# Shaping a minibinder against the methyltransferase RsmD

The target is RsmD from Bacteroidota, a methyltransferase that modifies a guanine in 16S ribosomal RNA.

Target sequence, possibly one domain of the protein: MRIISGSLKGKRITAPSNLPVRPTTDFAKEALFNIINNQWYFDEIVVLDLFSGIGSISLEFASRGAKKVTSVDNYFGCVKFLEETSKKLELDNIINTQKNDAIKYVSKKAVKGYDIVFADPPYDLAEEDYKKLLDGVLENGWLEEEGNFILEHPDSIKFEDHPRFVQHKKYGNVHFSFFE

Starting binder, 63 residues in three helices: SAEDLTDEELSREFFALVDENPELMDEFERFRDANGGSPDSDRRYDLMLRFQRQVAIREEARR

Computed backbone of the complex, before any changes:
Amino acid sequence: MRIISGSLKGKRITAPSNLPVRPTTDFAKEALFNIINNQWYFDEIVVLDLFSGIGSISLEFASRGAKKVTSVDNYFGCVKFLEETSKKLELDNIINTQKNDAIKYVSKKAVKGYDIVFADPPYDLAEEDYKKLLDGVLENGWLEEEGNFILEHPDSIKFEDHPRFVQHKKYGNVHFSFFE
Amino acid sequence: SAEDLTDEELSREFFALVDENPELMDEFERFRDANGGSPDSDRRYDLMLRFQRQVAIREEARR
């Protein structure tokens, strides 16, 4: 994977090939970060990255100057890789890793809210589990006042009728839905 | 100048134009396919930068 912008711009990071993650494409990542850059100042935001995988999104937030990033993933190998990579890049004061199931994690009451909660779940996630994810993030205090939940999802599922829905951004097969 | 735009400037312009003109996304997808890309290709980002530079040159020439 490649860090596209910020203090680590152009840094290439190679994860072990045996990790069971689909790498976020550079196009999808830049689509996301262009939206964020238009609406927020990176140095003012505290981020929760659900389904963080090997940390492509978490590392990009940190590189662009996010105040704090909490990275949640269920797979130990991914959590360990991101933790070690963050230390090597001197980002361990920004990135905090959590090994947990993301839906279970947000099903509990939050200790604090986040300015941005981001989730890129596997595309085969069941519609029922999308609902549990949304309910967890939106009902259990994971968003700060004026915070946004940003969900990447396939074309096969739509959220425009959800009462907390704000907008949908589409760039070819890349979909982001926003909730507040 | 359009030829001197950075990757960051090209990316910002592409997504801003697509937000205003969704048909530009269709044009990009045709360009991508014509240049050996696909929807899930790692090449898609670099092809987007090439495409957007051509758009910027075209717009600069129109004045």

The site on the target centres on a helix carrying Asp26, Phe27, Glu30, Ala31 and Asn34. Strands contribute Arg2, Lys169 and Tyr171, and loops add Ile4, Ser5, Lys9, Thr25, Gly172 and Asn173.

None of these binders has been made or assayed, so every structure and binding effect is a prediction. Each round mutates the running best binder and is judged against it.

## Around the rim of the site

Problem 1. The binder's Ala16, in helix 1, and Leu24, in helix 2, make no lasting target contact. Should A16R/L24G go into affinity maturation?

Solution. Yes; it is predicted to boost binding, and it becomes the running best. Neither new residue engages the target, so the contacts do not explain the gain, and neither mutation can be credited alone.

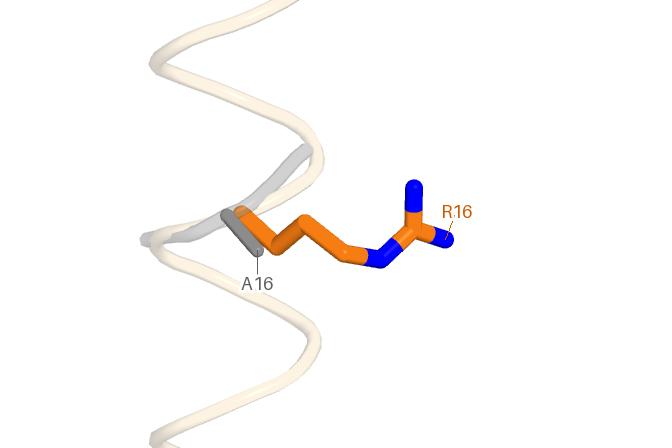
A16R, with no target residue near enough to draw; close-ups show old side chains gray, new ones orange and target residues blue. The close-ups each come from a single predicted structure, whose polar contacts are dashed; some don't hold up in repeat predictions, and the text doesn't count them.

Problem 2. Asp19, in binder helix 1, forms a salt bridge with the target's Lys169 and both hydrogen-bonds to and lies against its Tyr171. The binder's loop residue Asp42 grazes target Asp26. Is D19I/D42S predicted to bind more tightly?

Solution. No, far less tightly, and no reliable complex emerges. Isoleucine offers neither charge nor hydrogen bonding, a plausible cause, though D42S may contribute.

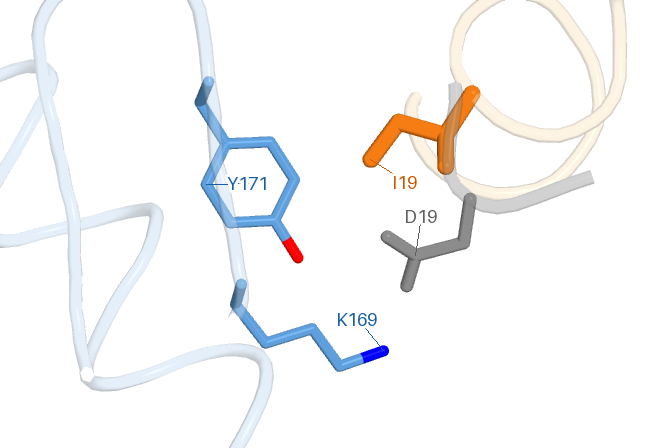
D19I laid onto the earlier design's pose, beside target Lys169 and Tyr171.

Problem 3. The binder has its own Asp26, in helix 2, with no persistent target contact. Assume D26A is introduced. Is binding predicted to drop?

Solution. No, it is predicted to stay about level. Alanine does not engage the target either, which probably explains the indifference. The running best is unchanged.

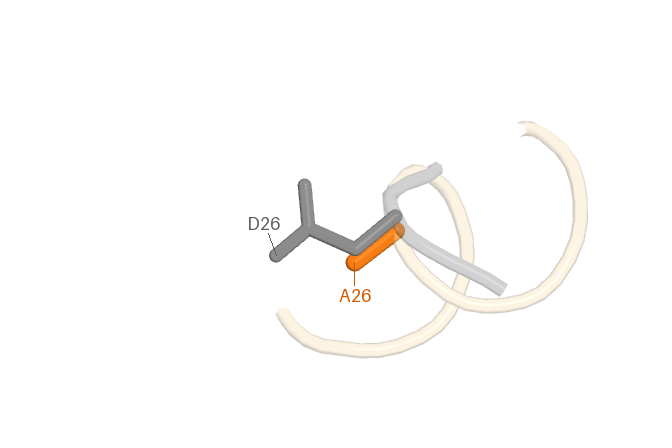
D26A, with no target residue within drawing range.

Problem 4. Arg44, in binder helix 3, rests on the target's Phe27 and hydrogen-bonds to its Asn173. Should R44E, together with D26A again, go into affinity maturation?

Solution. Yes; modelled binding improves, and D26A/R44E joins the running best. Since D26A alone changes little, R44E is the likely source. Glu44 keeps the Phe27 contact, presumably through its methylene groups, but gives up the hydrogen bond. A more suitable local charge is one possible reason; the contacts alone do not account for the gain.

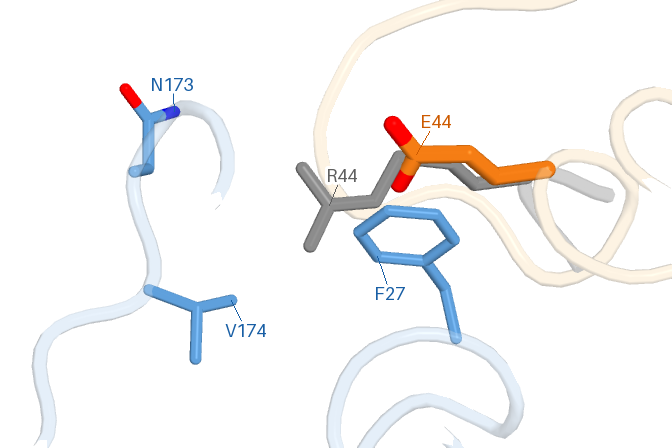
R44E beside target Phe27, Asn173 and Val174.

## Facing the target's helix

Problem 5. Phe15, in binder helix 1, nestles among the target's Phe27, Glu30, Ala31, Asn34 and Tyr171. Is the F15L variant expected to bind more tightly than the running best?

Solution. No, much less tightly, with no dependable docking arrangement. Leucine is hydrophobic too, but smaller and without a flat ring. This single mutation suggests that the pocket needs phenylalanine's particular shape.

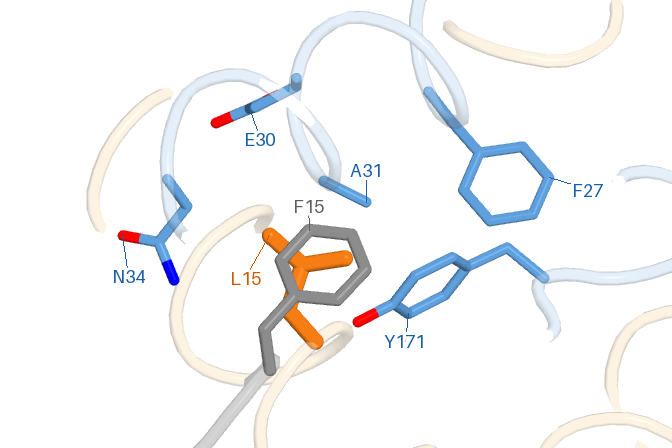
F15L among target Phe27, Glu30, Ala31, Asn34 and Tyr171.

Problem 6. Phe15 fills that same pocket, while Asp40, in a binder loop, hydrogen-bonds to target Asn173. Assume F15Q/D40H is introduced. Is binding predicted to drop?

Solution. Yes, steeply, and the binder finds no convincing placement. Glutamine would put a flexible, polar group between the target's aromatic rings. That could be enough, but the effect of D40H cannot be separated out.

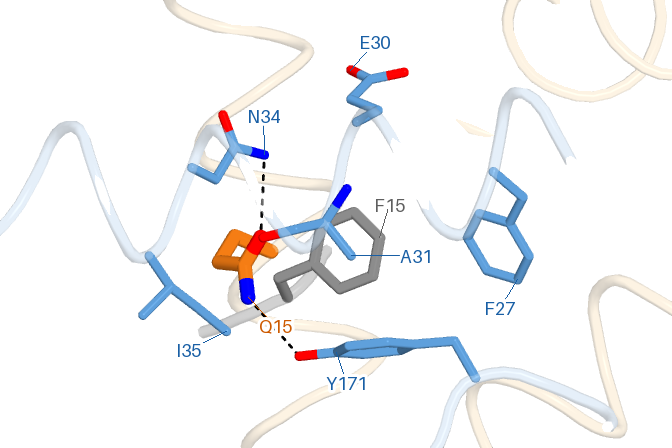
F15Q with target Phe27, Glu30, Ala31, Asn34, Ile35 and Tyr171.

Problem 7. Binder Asp40 reaches target Asn173, and Tyr45, in helix 3, lies across the target's Ile4, Asp26, Phe27 and Glu30. Should D40A/Y45W go into affinity maturation?

Solution. No; it is predicted to undermine binding badly. Ala40 trades the hydrogen bond for contact with target Thr25. Trp45 meets the target's Arg2, Ile4 and Asp26 but leaves Phe27 and Glu30. Binder Asp42 gains a salt bridge to target Arg12, while Glu44 and Asp19 stop packing against the target's Phe27 and Tyr171, respectively. The larger ring or the lost loop anchor may shift the binder off centre.

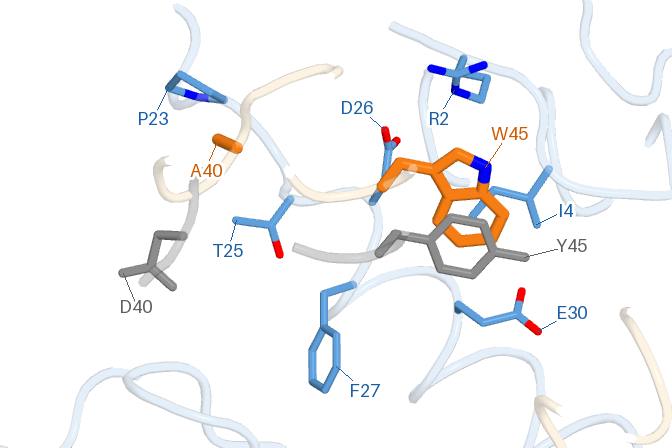
Y45W and D40A near target Arg2, Ile4, Thr25, Asp26, Phe27 and Glu30.

Problem 8. Glu23, in binder helix 2, has no regular contact with the target. Does E23D bind more tightly in the model?

Solution. No, its predicted binding is about the same, and the mutation is not kept. Aspartate preserves the charge and also stays clear of the target, so the shorter side chain probably matters little.

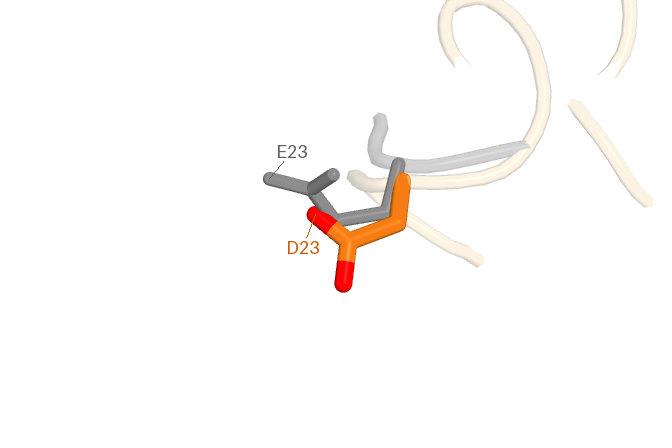
E23D, with no target residue close enough to show.

Problem 9. Ser11, in binder helix 1, sits against target Glu30 and hydrogen-bonds to it. Asp46, in helix 3, pairs with target Arg2. Assume S11N/D46F is introduced. Is binding predicted to drop?

Solution. Yes, sharply. Asn11 keeps serine's interactions, but Phe46 has no stable partner, and binder Tyr45 loses target Ile4. The missing salt bridge is the more obvious suspect, although neither mutation is tried alone.

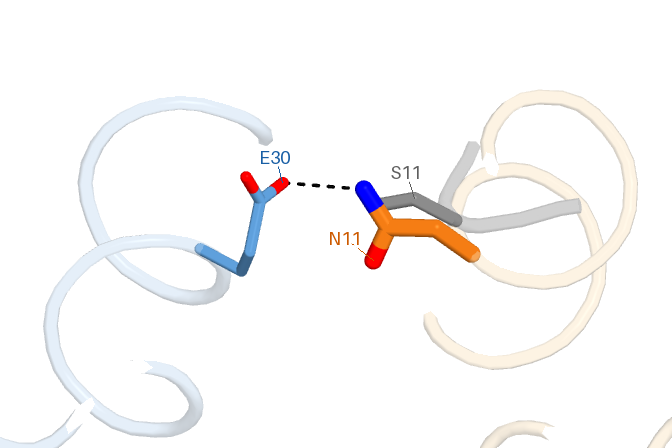
S11N next to target Glu30.

## Along helices 1 and 2

Problem 10. Met25, in binder helix 2, leans on the target's Phe27 and Tyr171. Should M25E go into affinity maturation?

Solution. No; it is expected to weaken binding. Glu25 only brushes the target's Tyr171 and Gly172, and binder Asp19 no longer packs against Tyr171. A new salt bridge from binder Asp7 to target Lys9 does not compensate. A carboxylate prefers water, so it is probably a poor cover for these rings.

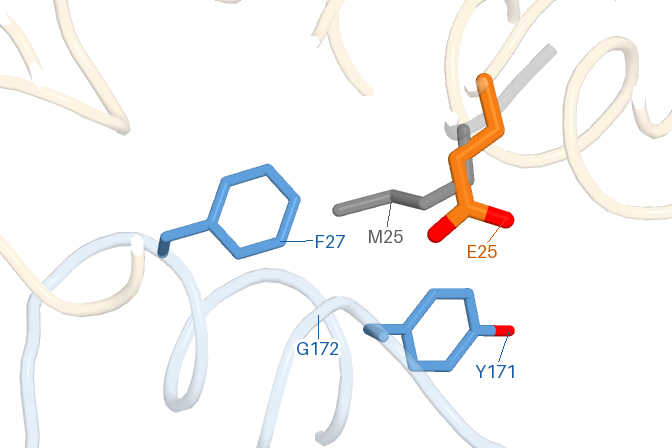
M25E near target Phe27, Tyr171 and Gly172.

Problem 11. Glu8, in binder helix 1, hydrogen-bonds to the target's Ser5 and forms a salt bridge with its Lys9. Phe15 occupies the pocket between target Phe27 and Tyr171. Is E8L/F15Q predicted to bind more tightly?

Solution. No, far less tightly, and again no trustworthy complex forms. Leucine cannot make Glu8's polar bonds, but F15Q also appears in round 6, with the same result. The lost ring may suffice, leaving the importance of Glu8 open.

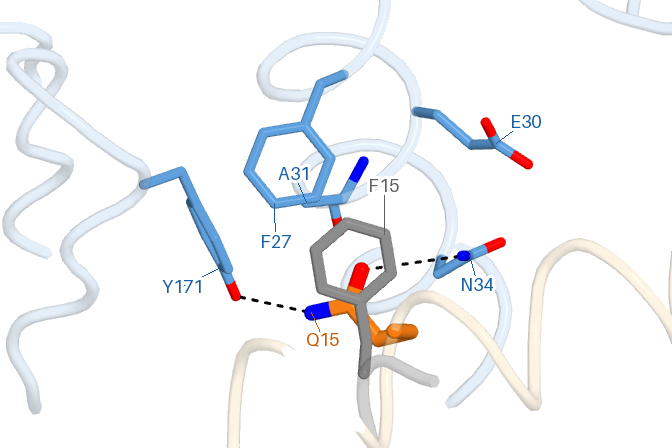
F15Q amid target Phe27, Glu30, Ala31, Asn34 and Tyr171.

Problem 12. Binder Ser11 hydrogen-bonds to target Glu30, while Glu13, on the same binder helix, has no lasting partner on the target. Assume S11L/E13L is introduced. Is binding predicted to drop?

Solution. Yes, by a wide margin. Leu11 touches Glu30 without a hydrogen bond, and Leu13 makes no steady contact. The binder's Phe28 and Tyr45 leave target Phe27, Tyr45 picks up target Arg2, and Asp40 releases target Asn173. A bulky nonpolar group against a carboxylate may unseat the binder, though E13L could share the blame.

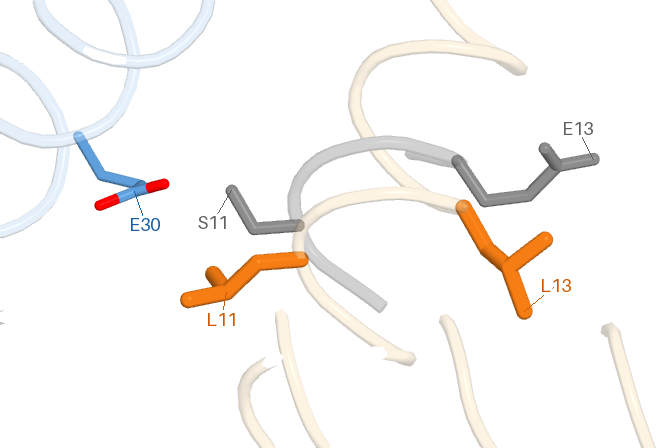
S11L and E13L, with target Glu30.

Problem 13. Binder Phe15 sits in its pocket, and Glu44 rests on target Phe27. Should F15W/E44Q go into affinity maturation?

Solution. No; computed binding falls greatly. Both new residues keep their predecessors' partners, but binder Tyr45 loses target Phe27, and binder Asp42 approaches the like-charged target Asp26. Tryptophan may be too bulky, or the negative charge at position 44 may matter; this pair cannot tell us which.

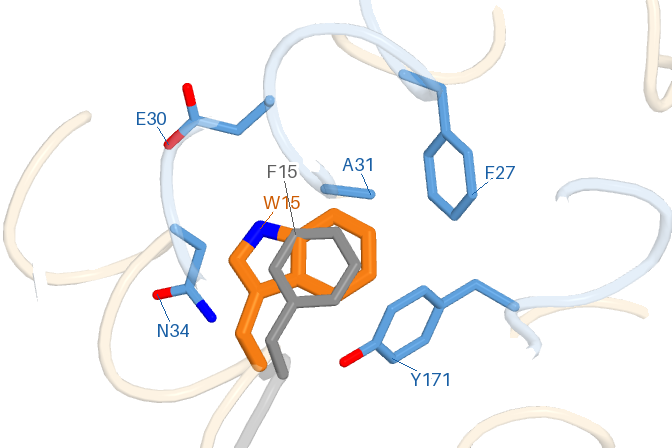
F15W against target Phe27, Glu30, Ala31, Asn34 and Tyr171.

Problem 14. In binder helix 1, Asp7 skims the target's Lys9, and Val18 lies against its Tyr171. Is D7S/V18F expected to bind more tightly?

Solution. No, much less tightly. Ser7 hydrogen-bonds to Lys9, but Phe18 makes no stable target contact. The binder's Met25, Asp40 and Tyr45 lose the target's Tyr171, Asn173 and Phe27, respectively. Perhaps the ring cannot fit where compact valine does, though D7S is not tested separately.

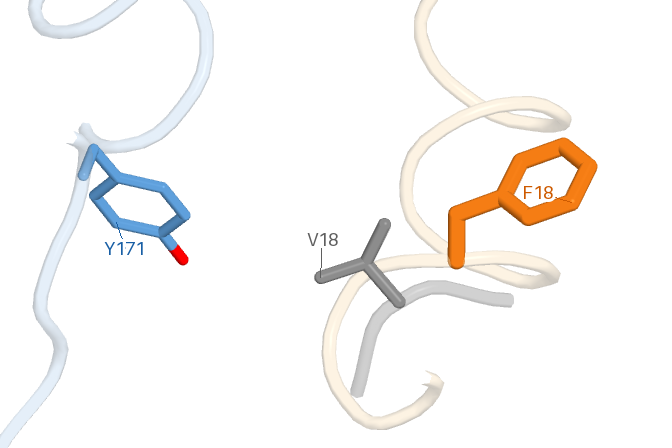
V18F near target Tyr171.

## Helix 3 and its neighbours

Problem 15. Binder Met25 covers the target's Phe27 and Tyr171, and Tyr45 spans its Ile4, Asp26, Phe27 and Glu30. Assume M25L/Y45K is introduced. Is binding predicted to drop?

Solution. Yes, heavily. Leu25 only grazes the target's Phe27 and Lys170. Lys45 touches target Asp26 and forms a salt bridge with Glu30, but comes close to the positive Arg2. The binder's Pro39 and Asp40 gain contacts with target loops, while Val18 and Asp19 lose Tyr171. These new contacts apparently cannot replace the packing around the target's aromatic rings.

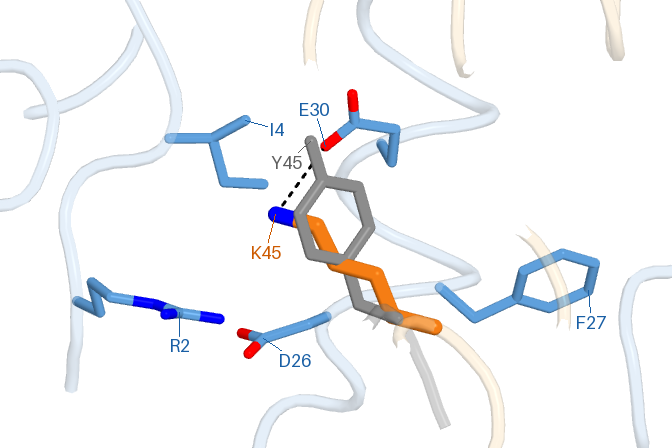
Y45K among target Arg2, Ile4, Asp26, Phe27 and Glu30.

Problem 16. Arg43, at the start of binder helix 3, has no sustained target contact. Should R43N go into affinity maturation?

Solution. Yes; it is predicted to strengthen binding and joins the running best. Asn43 does not engage the target either, but distant binder Asp7 gains a salt bridge to target Lys9. Any benefit is probably indirect, perhaps through reduced positive charge or a subtle change in how the helix begins.

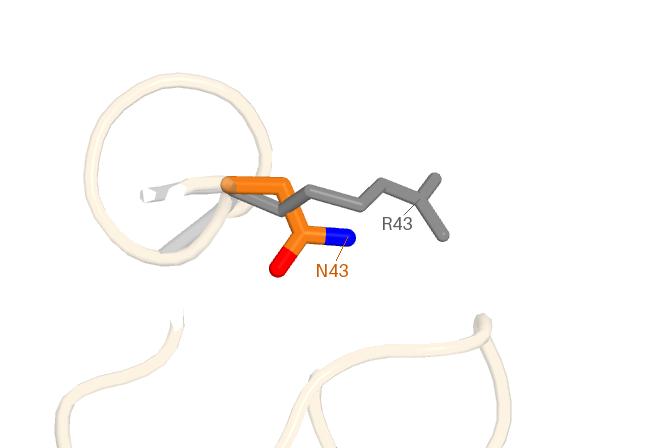
R43N, with no target residue near enough to appear.

Problem 17. Binder Met25 contacts the target's Phe27 and Tyr171, and Glu44 also meets Phe27. Is M25F/E44R predicted to bind more tightly?

Solution. No, far less tightly. Phe25 keeps both partners. Arg44 retains Phe27 and pairs with target Glu30, but presses against the like-charged target Arg2. The binder shifts: its Arg32 and Pro39 gain contacts, while Phe14 and Phe15 lose target Phe27, and Val18 loses Tyr171. Arginine being unfavorable here fits round 4, although the bulk of Phe25 may contribute.

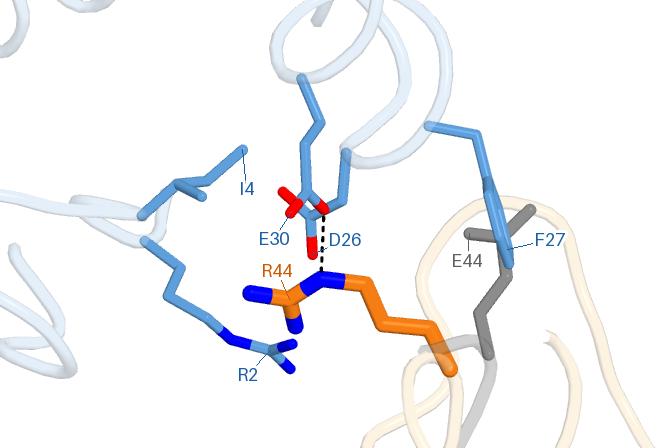
E44R, with the old binder laid onto the new pose, near target Arg2, Ile4, Asp26, Phe27 and Glu30.

Problem 18. Binder Asp19 ties down the target's Lys169 and Tyr171, and Tyr45 covers its Ile4, Asp26, Phe27 and Glu30. Assume D19Y/Y45H is introduced. Is binding predicted to drop?

Solution. Yes, drastically, with no credible bound arrangement. Tyrosine cannot form Asp19's salt bridge, and histidine offers a smaller, more polar ring than Tyr45. Either change could be responsible.

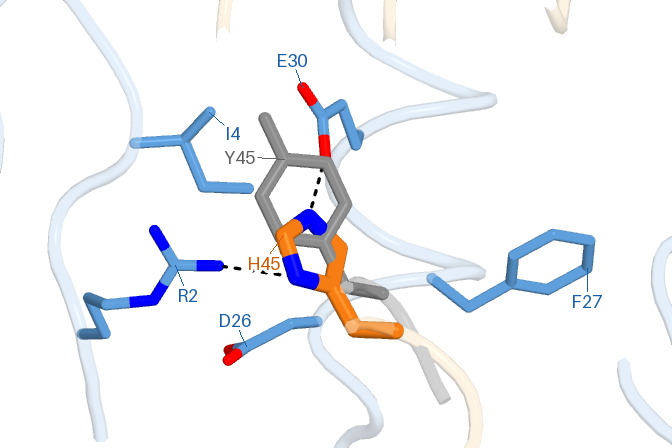
Y45H beside target Arg2, Ile4, Asp26, Phe27 and Glu30.

## What this target wants from a binder

The best design overall comes from round 16 and carries A16R/L24G/D26A/R43N/R44E. It is predicted to bind far better than the start, with a confidently modelled interface.

Final sequence: SAEDLTDEELSREFFRLVDENPEGMAEFERFRDANGGSPDSDNEYDLMLRFQRQVAIREEARR

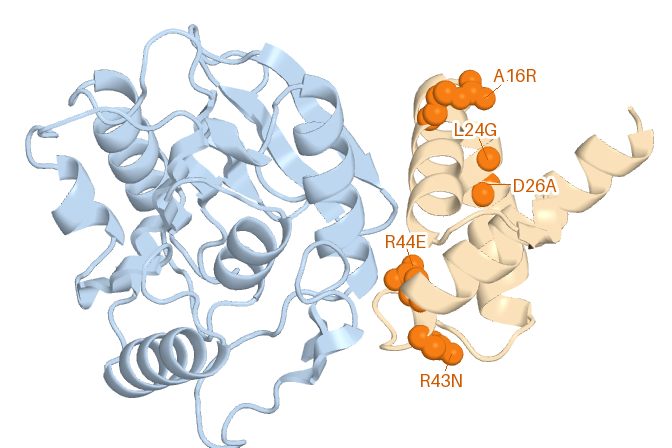
The final complex, target pale blue and binder pale orange, with side chains that differ from the start as orange spheres.

The predictions favor a largely nonpolar cover for the target's Phe27 and Tyr171. Binder Phe15 is its centre, where leucine falls short. Flexible Met25 lies across both rings, compact Val18 meets Tyr171, and Phe14, Phe28, Tyr45 and Met48 surround Phe27.

Around that core, they favor matched polar partners: binder Asp7 and Glu8 for target Lys9, small Ser11 for Glu30, Asp19 for Lys169 and Tyr171, Asp40 for Asn173, and Asp46 for Arg2. Support for these, and for Val18 and Tyr45, comes from modelled contacts and paired mutations, so their individual weights are uncertain.

The predictions also favor glutamate over arginine at binder position 44 and asparagine over arginine at 43. They argue against resizing Phe15, putting an acid at position 25 and, more tentatively, placing positive charge near target Arg2 or swapping polar anchors for hydrophobic groups. The predicted gains come from keeping the core intact while changing residues at or beyond its edge.